Engineer: The target is the CRISPR system Cms protein Csm2 from Syntrophobacterales: MSKQSVKGPLDEHVETFKKELRRLDELTADRLVEIARVVGEDLKVRDIKLNQIRRFLDGVRKVEADLSRRDADFSRVRDKIVLLQPKLAYAAGRHSELRKFAEILEAAVRSGAEKEENFWKLLRFIEGVIAYHRFYGGKES

The starting antibody Fv is: VH: QVQLVQSGAEVKKPGASVKVSCKASGYRFTHYYFHWVRQAPGQGLEYMGWINVKDGNTNYAQKFQGRVTMTRDTSISTVYMEVRRLRSDDTAVYYCATKMFLTSVWGQGTLVTVSS VL: DIVMTQSPSSLSASVGDRVTITCRASQNIIIQLHWYQHEPGKAPKLLIYAADFLEGGVTSRFSGSGSGTDFTLTISTLQPEDFATYYCLQTNSKRWTFGGGTKVDIK

Where do they meet?

Analyst: We have no binding measurements, so every structure and outcome here is a model's prediction. Heavy and light chain residues carry H: and L:, target residues have no prefix, and numbering runs sequentially along each chain. The site is mostly helical. CDR-H1 lies along E64 to R70, CDR-H3 reaches between the helices bearing R61 and E127, and the light chain covers L50, R54 and I130 to F135. This design is our first reference.

Engineer: What does H:L102Q + H:T103S + L:F53L do?

Analyst: It is predicted to be harmless, about level with the reference, which stays. H:Q102 loses the leucine's packing on E127 and I130, while H:S103 grazes R61 as the threonine does. L:L53 keeps L50, trading R54 and I130 for E140. A new hydrogen bond from H:Y32 to E64 may help offset the losses.

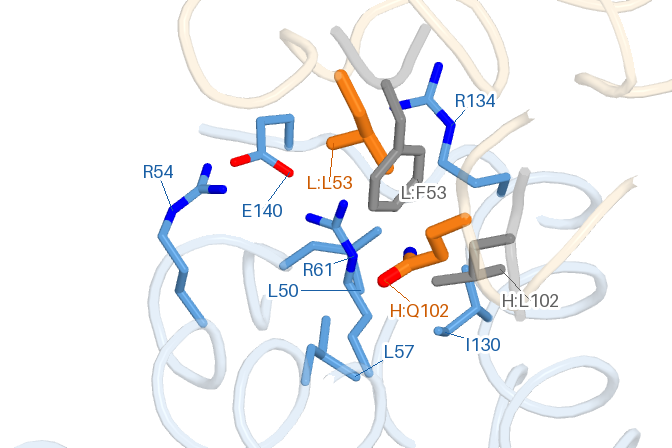
L:F53L and H:L102Q near L50, R61, I130 and E140, with old side chains gray, new ones orange and target residues blue. Throughout, dashed lines are the polar contacts of just the one model drawn; only those that persist from model to model count as bonds in the text.

Engineer: And H:F101A?

Analyst: That design is far inferior by the score and has no reliable pose. In the reference, this CDR-H3 phenylalanine rests against V60, R61, L123, I126 and E127, and its backbone hydrogen-bonds to E64. A methyl group probably leaves that largely hydrophobic pocket empty.

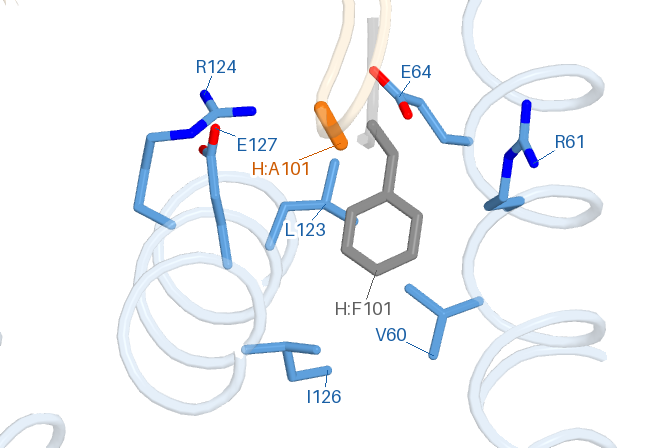
H:F101A with V60, R61, L123 and I126.

Engineer: What about H:F101N?

Analyst: It is predicted to bind much worse, with no dependable placement. Asparagine is smaller than the ring and polar, likely a poor partner for valine, leucine and isoleucine.

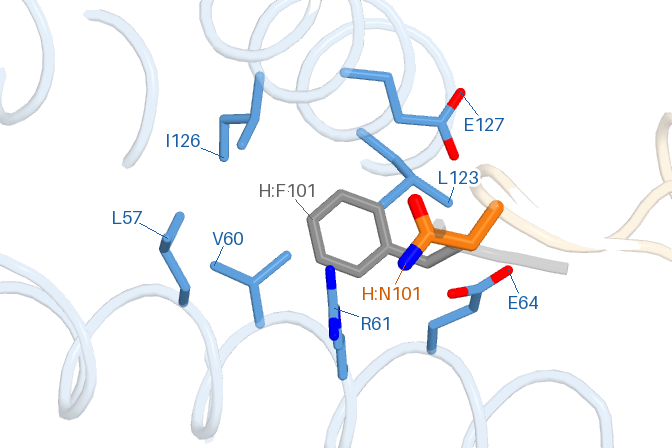
H:F101N with L57, V60, L123 and I126.

Engineer: How does H:F101Y + L:I30V fare?

Analyst: The pair is predicted to be very harmful, and the pose becomes uncertain. Tyrosine adds a hydroxyl in the pocket, while valine shortens a CDR-L1 side chain that lies against A131, Y132 and F135. This design cannot separate the two effects.

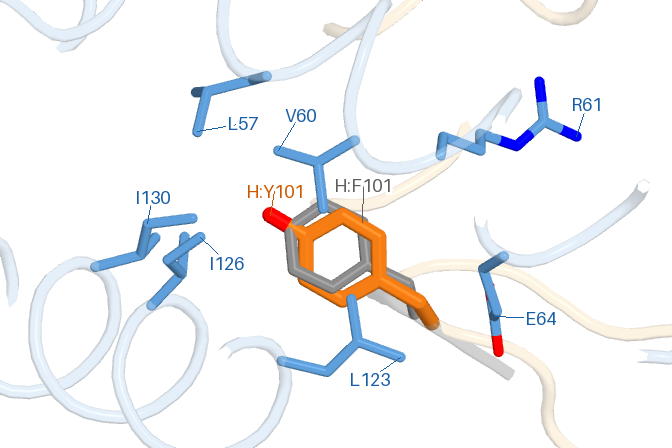
H:F101Y with V60, L123, I126 and I130.

Engineer: Next is H:G26N + H:Y27F + H:L102H.

Analyst: By the score it is far inferior, with no trustworthy pose. In the reference, H:G26 forms a backbone hydrogen bond with R70, H:Y27 touches S68 and R69, and H:L102 meets E127 and I130. Replacing glycine could strain CDR-H1, but any of the edits may be responsible.

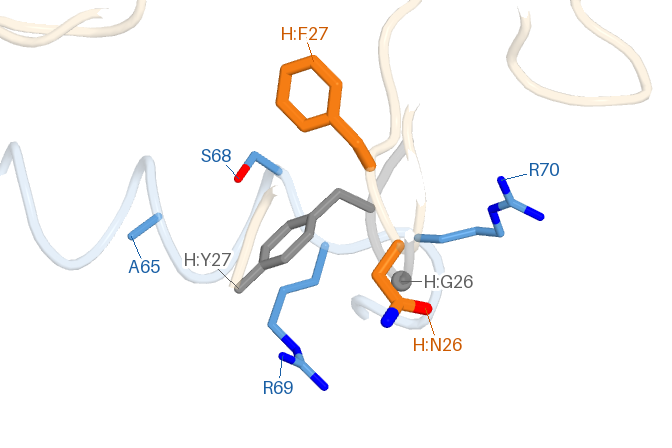
H:Y27F and H:G26N with S68, R69 and R70.

Engineer: What happens with H:S104D + L:E55A?

Analyst: This design is predicted to bind better and becomes the reference. L:A55 gives up the glutamate's salt bridge with R61, and H:104 has no stable target contact as either serine or aspartate. Meanwhile CDR-H1 changes its hold: H:T30 leaves S68 and W120, H:H31 hydrogen-bonds to W120, and H:Y32 to E64. The gain may be indirect, as the edited residues' own contacts do not explain it.

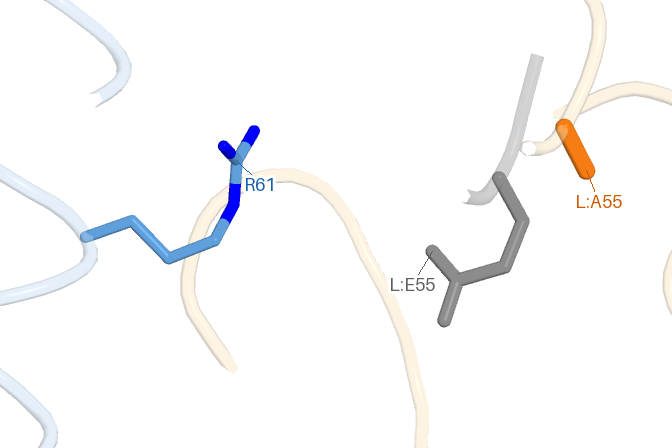
L:E55A with R61.

Engineer: And H:Y27W + H:L102I + L:I31L?

Analyst: The set is superior by the score, so it carries forward as the reference. H:W27 hydrogen-bonds to S68 but no longer packs against R69. H:I102 lies against L57 and R61, whereas the leucine touches I130, which L:F53 now meets. L:L31 drops A131 and F135 and keeps R134, and L:D52 gains a hydrogen bond to the backbone of E140. Differently branched side chains may seat both chains more snugly, though no single edit can be credited yet.

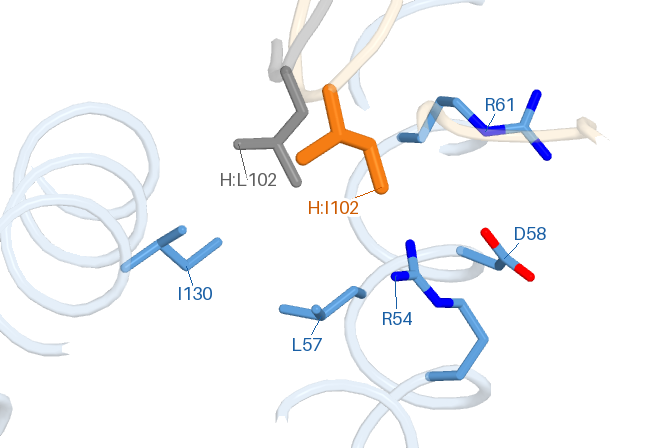
H:L102I with L57, R61 and I130.

Engineer: What does L:L31I do alone?

Analyst: This reversal is predicted to be very harmful. Isoleucine keeps R134 and regains A131, but L:A50 loses its backbone hydrogen bond to R134, H:I102 leaves L57, and H:T103 leaves R61. Branching close to the backbone seems to shift the whole fit. Leucine matters in this setting, even though it touches less of the target.

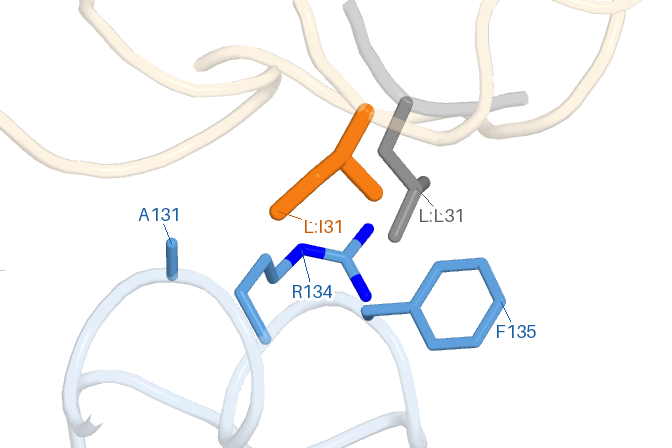
L:L31I with A131, R134 and F135, the old binder superimposed on the new pose.

Engineer: How about H:I102M + L:A50W?

Analyst: It is predicted to bind worse. Methionine keeps L57 but loses R61. Tryptophan reaches A131 and R134, but without the alanine's backbone hydrogen bond to R134, and L:F53 slips off I130 and K139. The bulky ring may displace CDR-L2, although the methionine could also contribute.

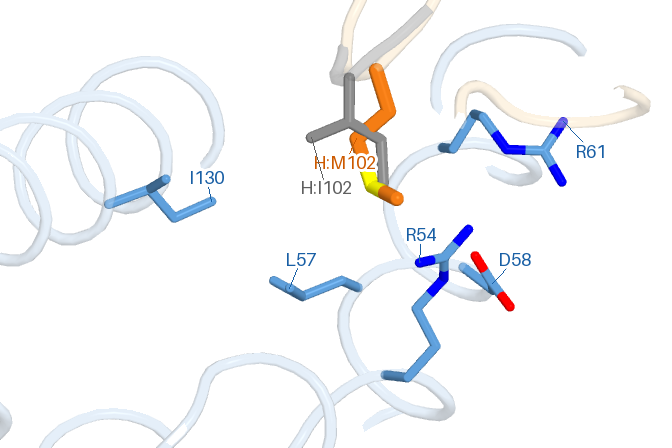
H:I102M with L57, R61 and I130.

Engineer: Then H:F101E + L:L31Q + L:F53Q?

Analyst: That is far inferior by the score and cannot be placed reliably. Three hydrophobic side chains turn polar: H:F101, whose pocket now includes L57 and I130; L:L31, against R134; and L:F53, spanning L50, I130, H133, R134 and G138 to E140. Burying a glutamate near E64 and E127 is probably costly, but its share is unknown.

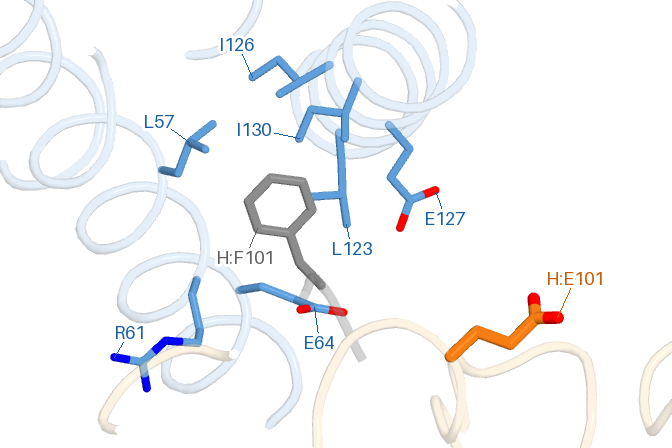
H:F101E with E64, L123, I126 and E127, the variant overlaid on the earlier design's pose.

Engineer: What about H:R28L?

Analyst: The edit is predicted to be severely harmful, leaving no convincing pose. This CDR-H1 arginine forms a salt bridge with E116, hydrogen-bonds to the backbone from L67 to R69, and lies against R70. Leucine has neither charge nor side-chain donors, so it likely removes an anchor at this end of the site.

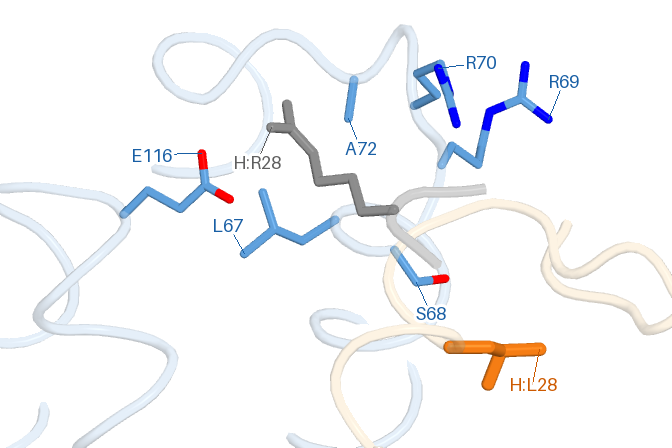
H:R28L with L67, S68, R69 and E116, the variant overlaid on the earlier design's pose.

Engineer: And L:Y49Q + L:F53Y?

Analyst: They are predicted to bind much worse. L:Q49, in the framework, loses the tyrosine's light touch on L50 and I130. L:Y53 adds hydrogen bonds to H133 and the R134 backbone but leaves G138 and E140, and L:D52 loses its bond to E140. A looser hold on the target's tail may outweigh the new bonds, though neither edit is isolated.

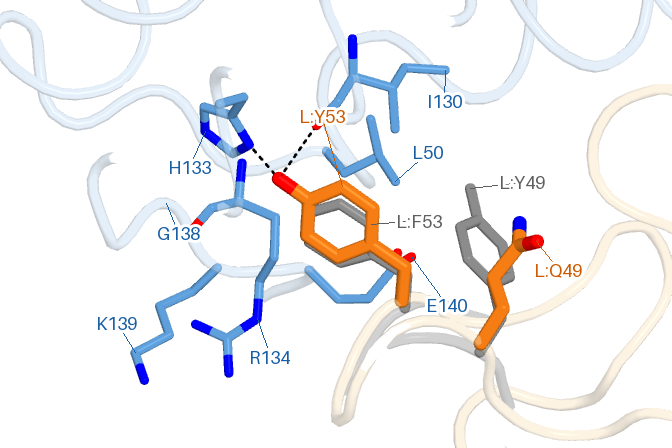
L:F53Y and L:Y49Q with L50, H133, R134 and E140.

Engineer: What comes of H:F101V + L:Y49R + L:F53V?

Analyst: The design is far inferior by the score, and its pose is unresolved. Valine is hydrophobic but probably too short to replace either ring, in the pocket or across L50 and I130. The arginine also adds positive charge near an arginine-rich surface. Any of these could contribute.

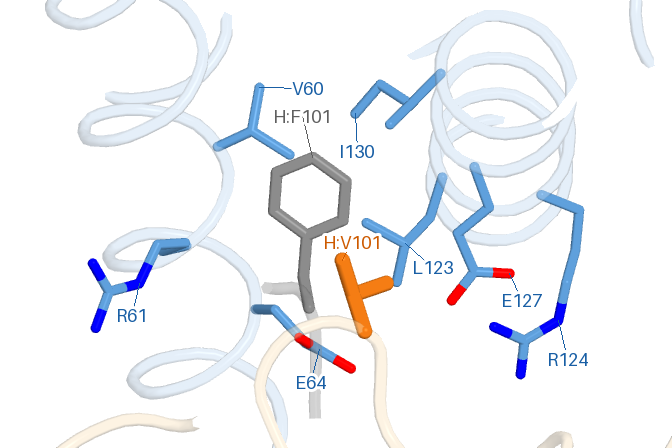
H:F101V with V60, R61, L123 and I130.

Engineer: What about H:F101Y by itself?

Analyst: It is predicted to bind far worse, with no credible pose. Here one added hydroxyl is enough. The pocket around V60, L123 and I126 apparently lacks room or a hydrogen-bond partner for it. With the other replacements, this suggests a need for both the size and the nonpolar character of phenylalanine.

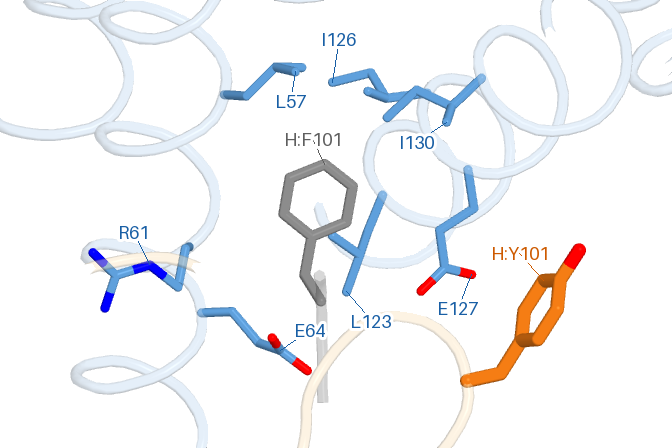
H:F101Y with L57, L123, I126 and I130, the variant overlaid on the earlier design's pose.

Engineer: And H:F101Y + L:L54D?

Analyst: Together they are predicted to be very harmful, again without a settled pose. In the reference, L:L54 lies against E140 and hydrogen-bonds through its backbone to R54 and E140. Aspartate might repel E140, but the tyrosine alone suffices for such a drop.

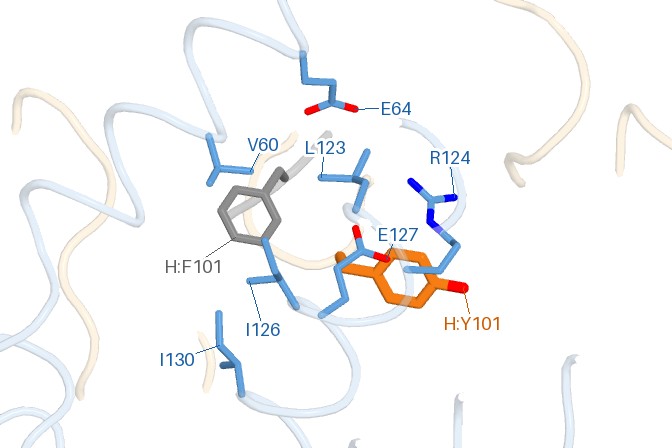
H:F101Y with V60, L123 and I126, the variant overlaid on the earlier design's pose.

Engineer: How does H:W27Y fare?

Analyst: It is predicted to be helpful and gives a new reference. Restoring tyrosine gives up the tryptophan's hydrogen bond to S68, but the ring meets both S68 and R69, and framework H:V2 now touches A65. The smaller ring may fit this helix end better. The earlier gain with tryptophan therefore probably comes from the accompanying edits.

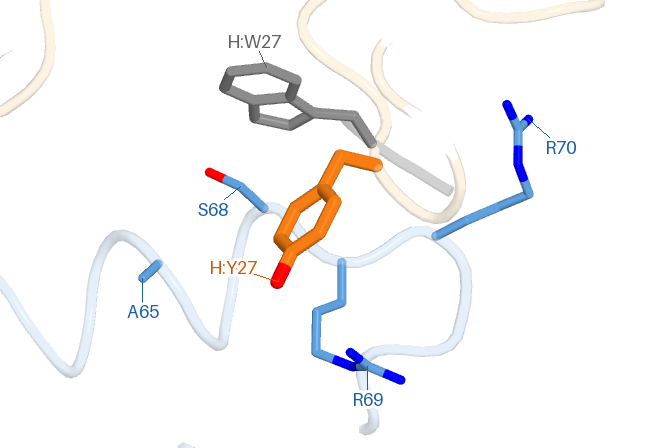
H:W27Y with A65, S68 and R69.

Engineer: What does L:D52S do?

Analyst: By the score it is far inferior. The aspartate lies against R134 and K139 and hydrogen-bonds to the E140 backbone, whereas serine only brushes E140. L:L54 also loses its bond to R54, and H:V2 leaves A65. A carboxylate beside two basic residues likely helps hold the tail against CDR-L2.

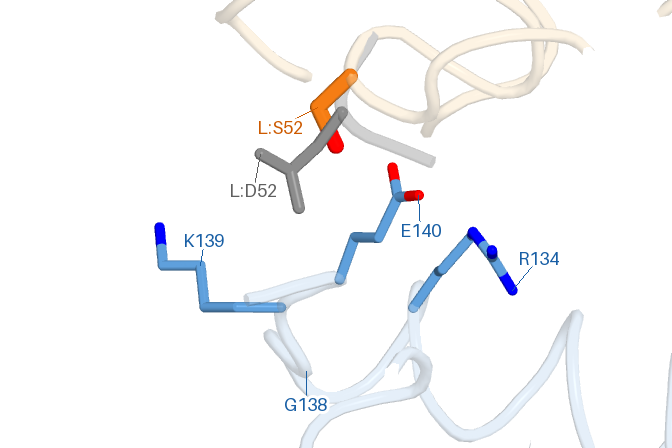
L:D52S with R134, K139 and E140.

Engineer: Which design is best overall?

Analyst: The one from H:W27Y, which differs from the start by H:L102I + H:S104D + L:I31L + L:E55A. It is predicted to bind far better than the start, with a confidently modelled interface. Its sequence is: VH: QVQLVQSGAEVKKPGASVKVSCKASGYRFTHYYFHWVRQAPGQGLEYMGWINVKDGNTNYAQKFQGRVTMTRDTSISTVYMEVRRLRSDDTAVYYCATKMFITDVWGQGTLVTVSS VL: DIVMTQSPSSLSASVGDRVTITCRASQNIILQLHWYQHEPGKAPKLLIYAADFLAGGVTSRFSGSGSGTDFTLTISTLQPEDFATYYCLQTNSKRWTFGGGTKVDIK

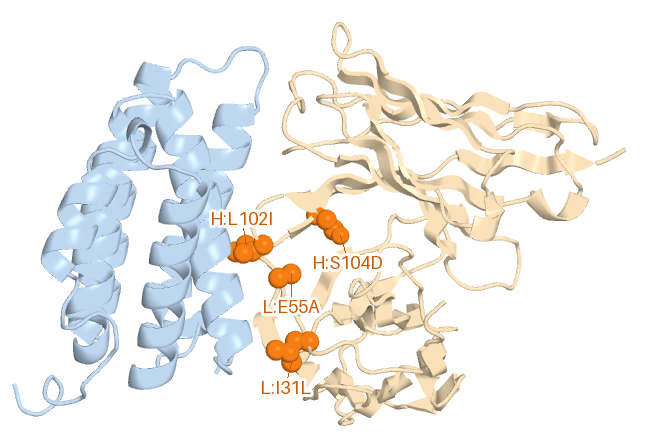
The final complex, with the target pale blue, the binder pale orange and the changed side chains as orange spheres.

Engineer: So what does this target want from a binder?

Analyst: The predictions favor phenylalanine at H:101, filling the pocket lined by L57, V60, L123, I126 and I130. At one end of the site, they favor arginine at H:28 for E116 and the nearby backbone, and tyrosine over tryptophan at H:27. At the other, they favor leucine at L:31 against R134 and aspartate at L:52 beside R134 and K139.

Support for H:I102, H:D104, L:A55, a small L:A50 and the ring of L:F53 comes only from combined edits. The predictions argue against shrinking H:101 or making it polar, removing the charge at H:28 or L:52, and restoring isoleucine at L:31. They also caution against treating an extra hydrogen bond or salt bridge as a gain before checking how the neighboring loops sit.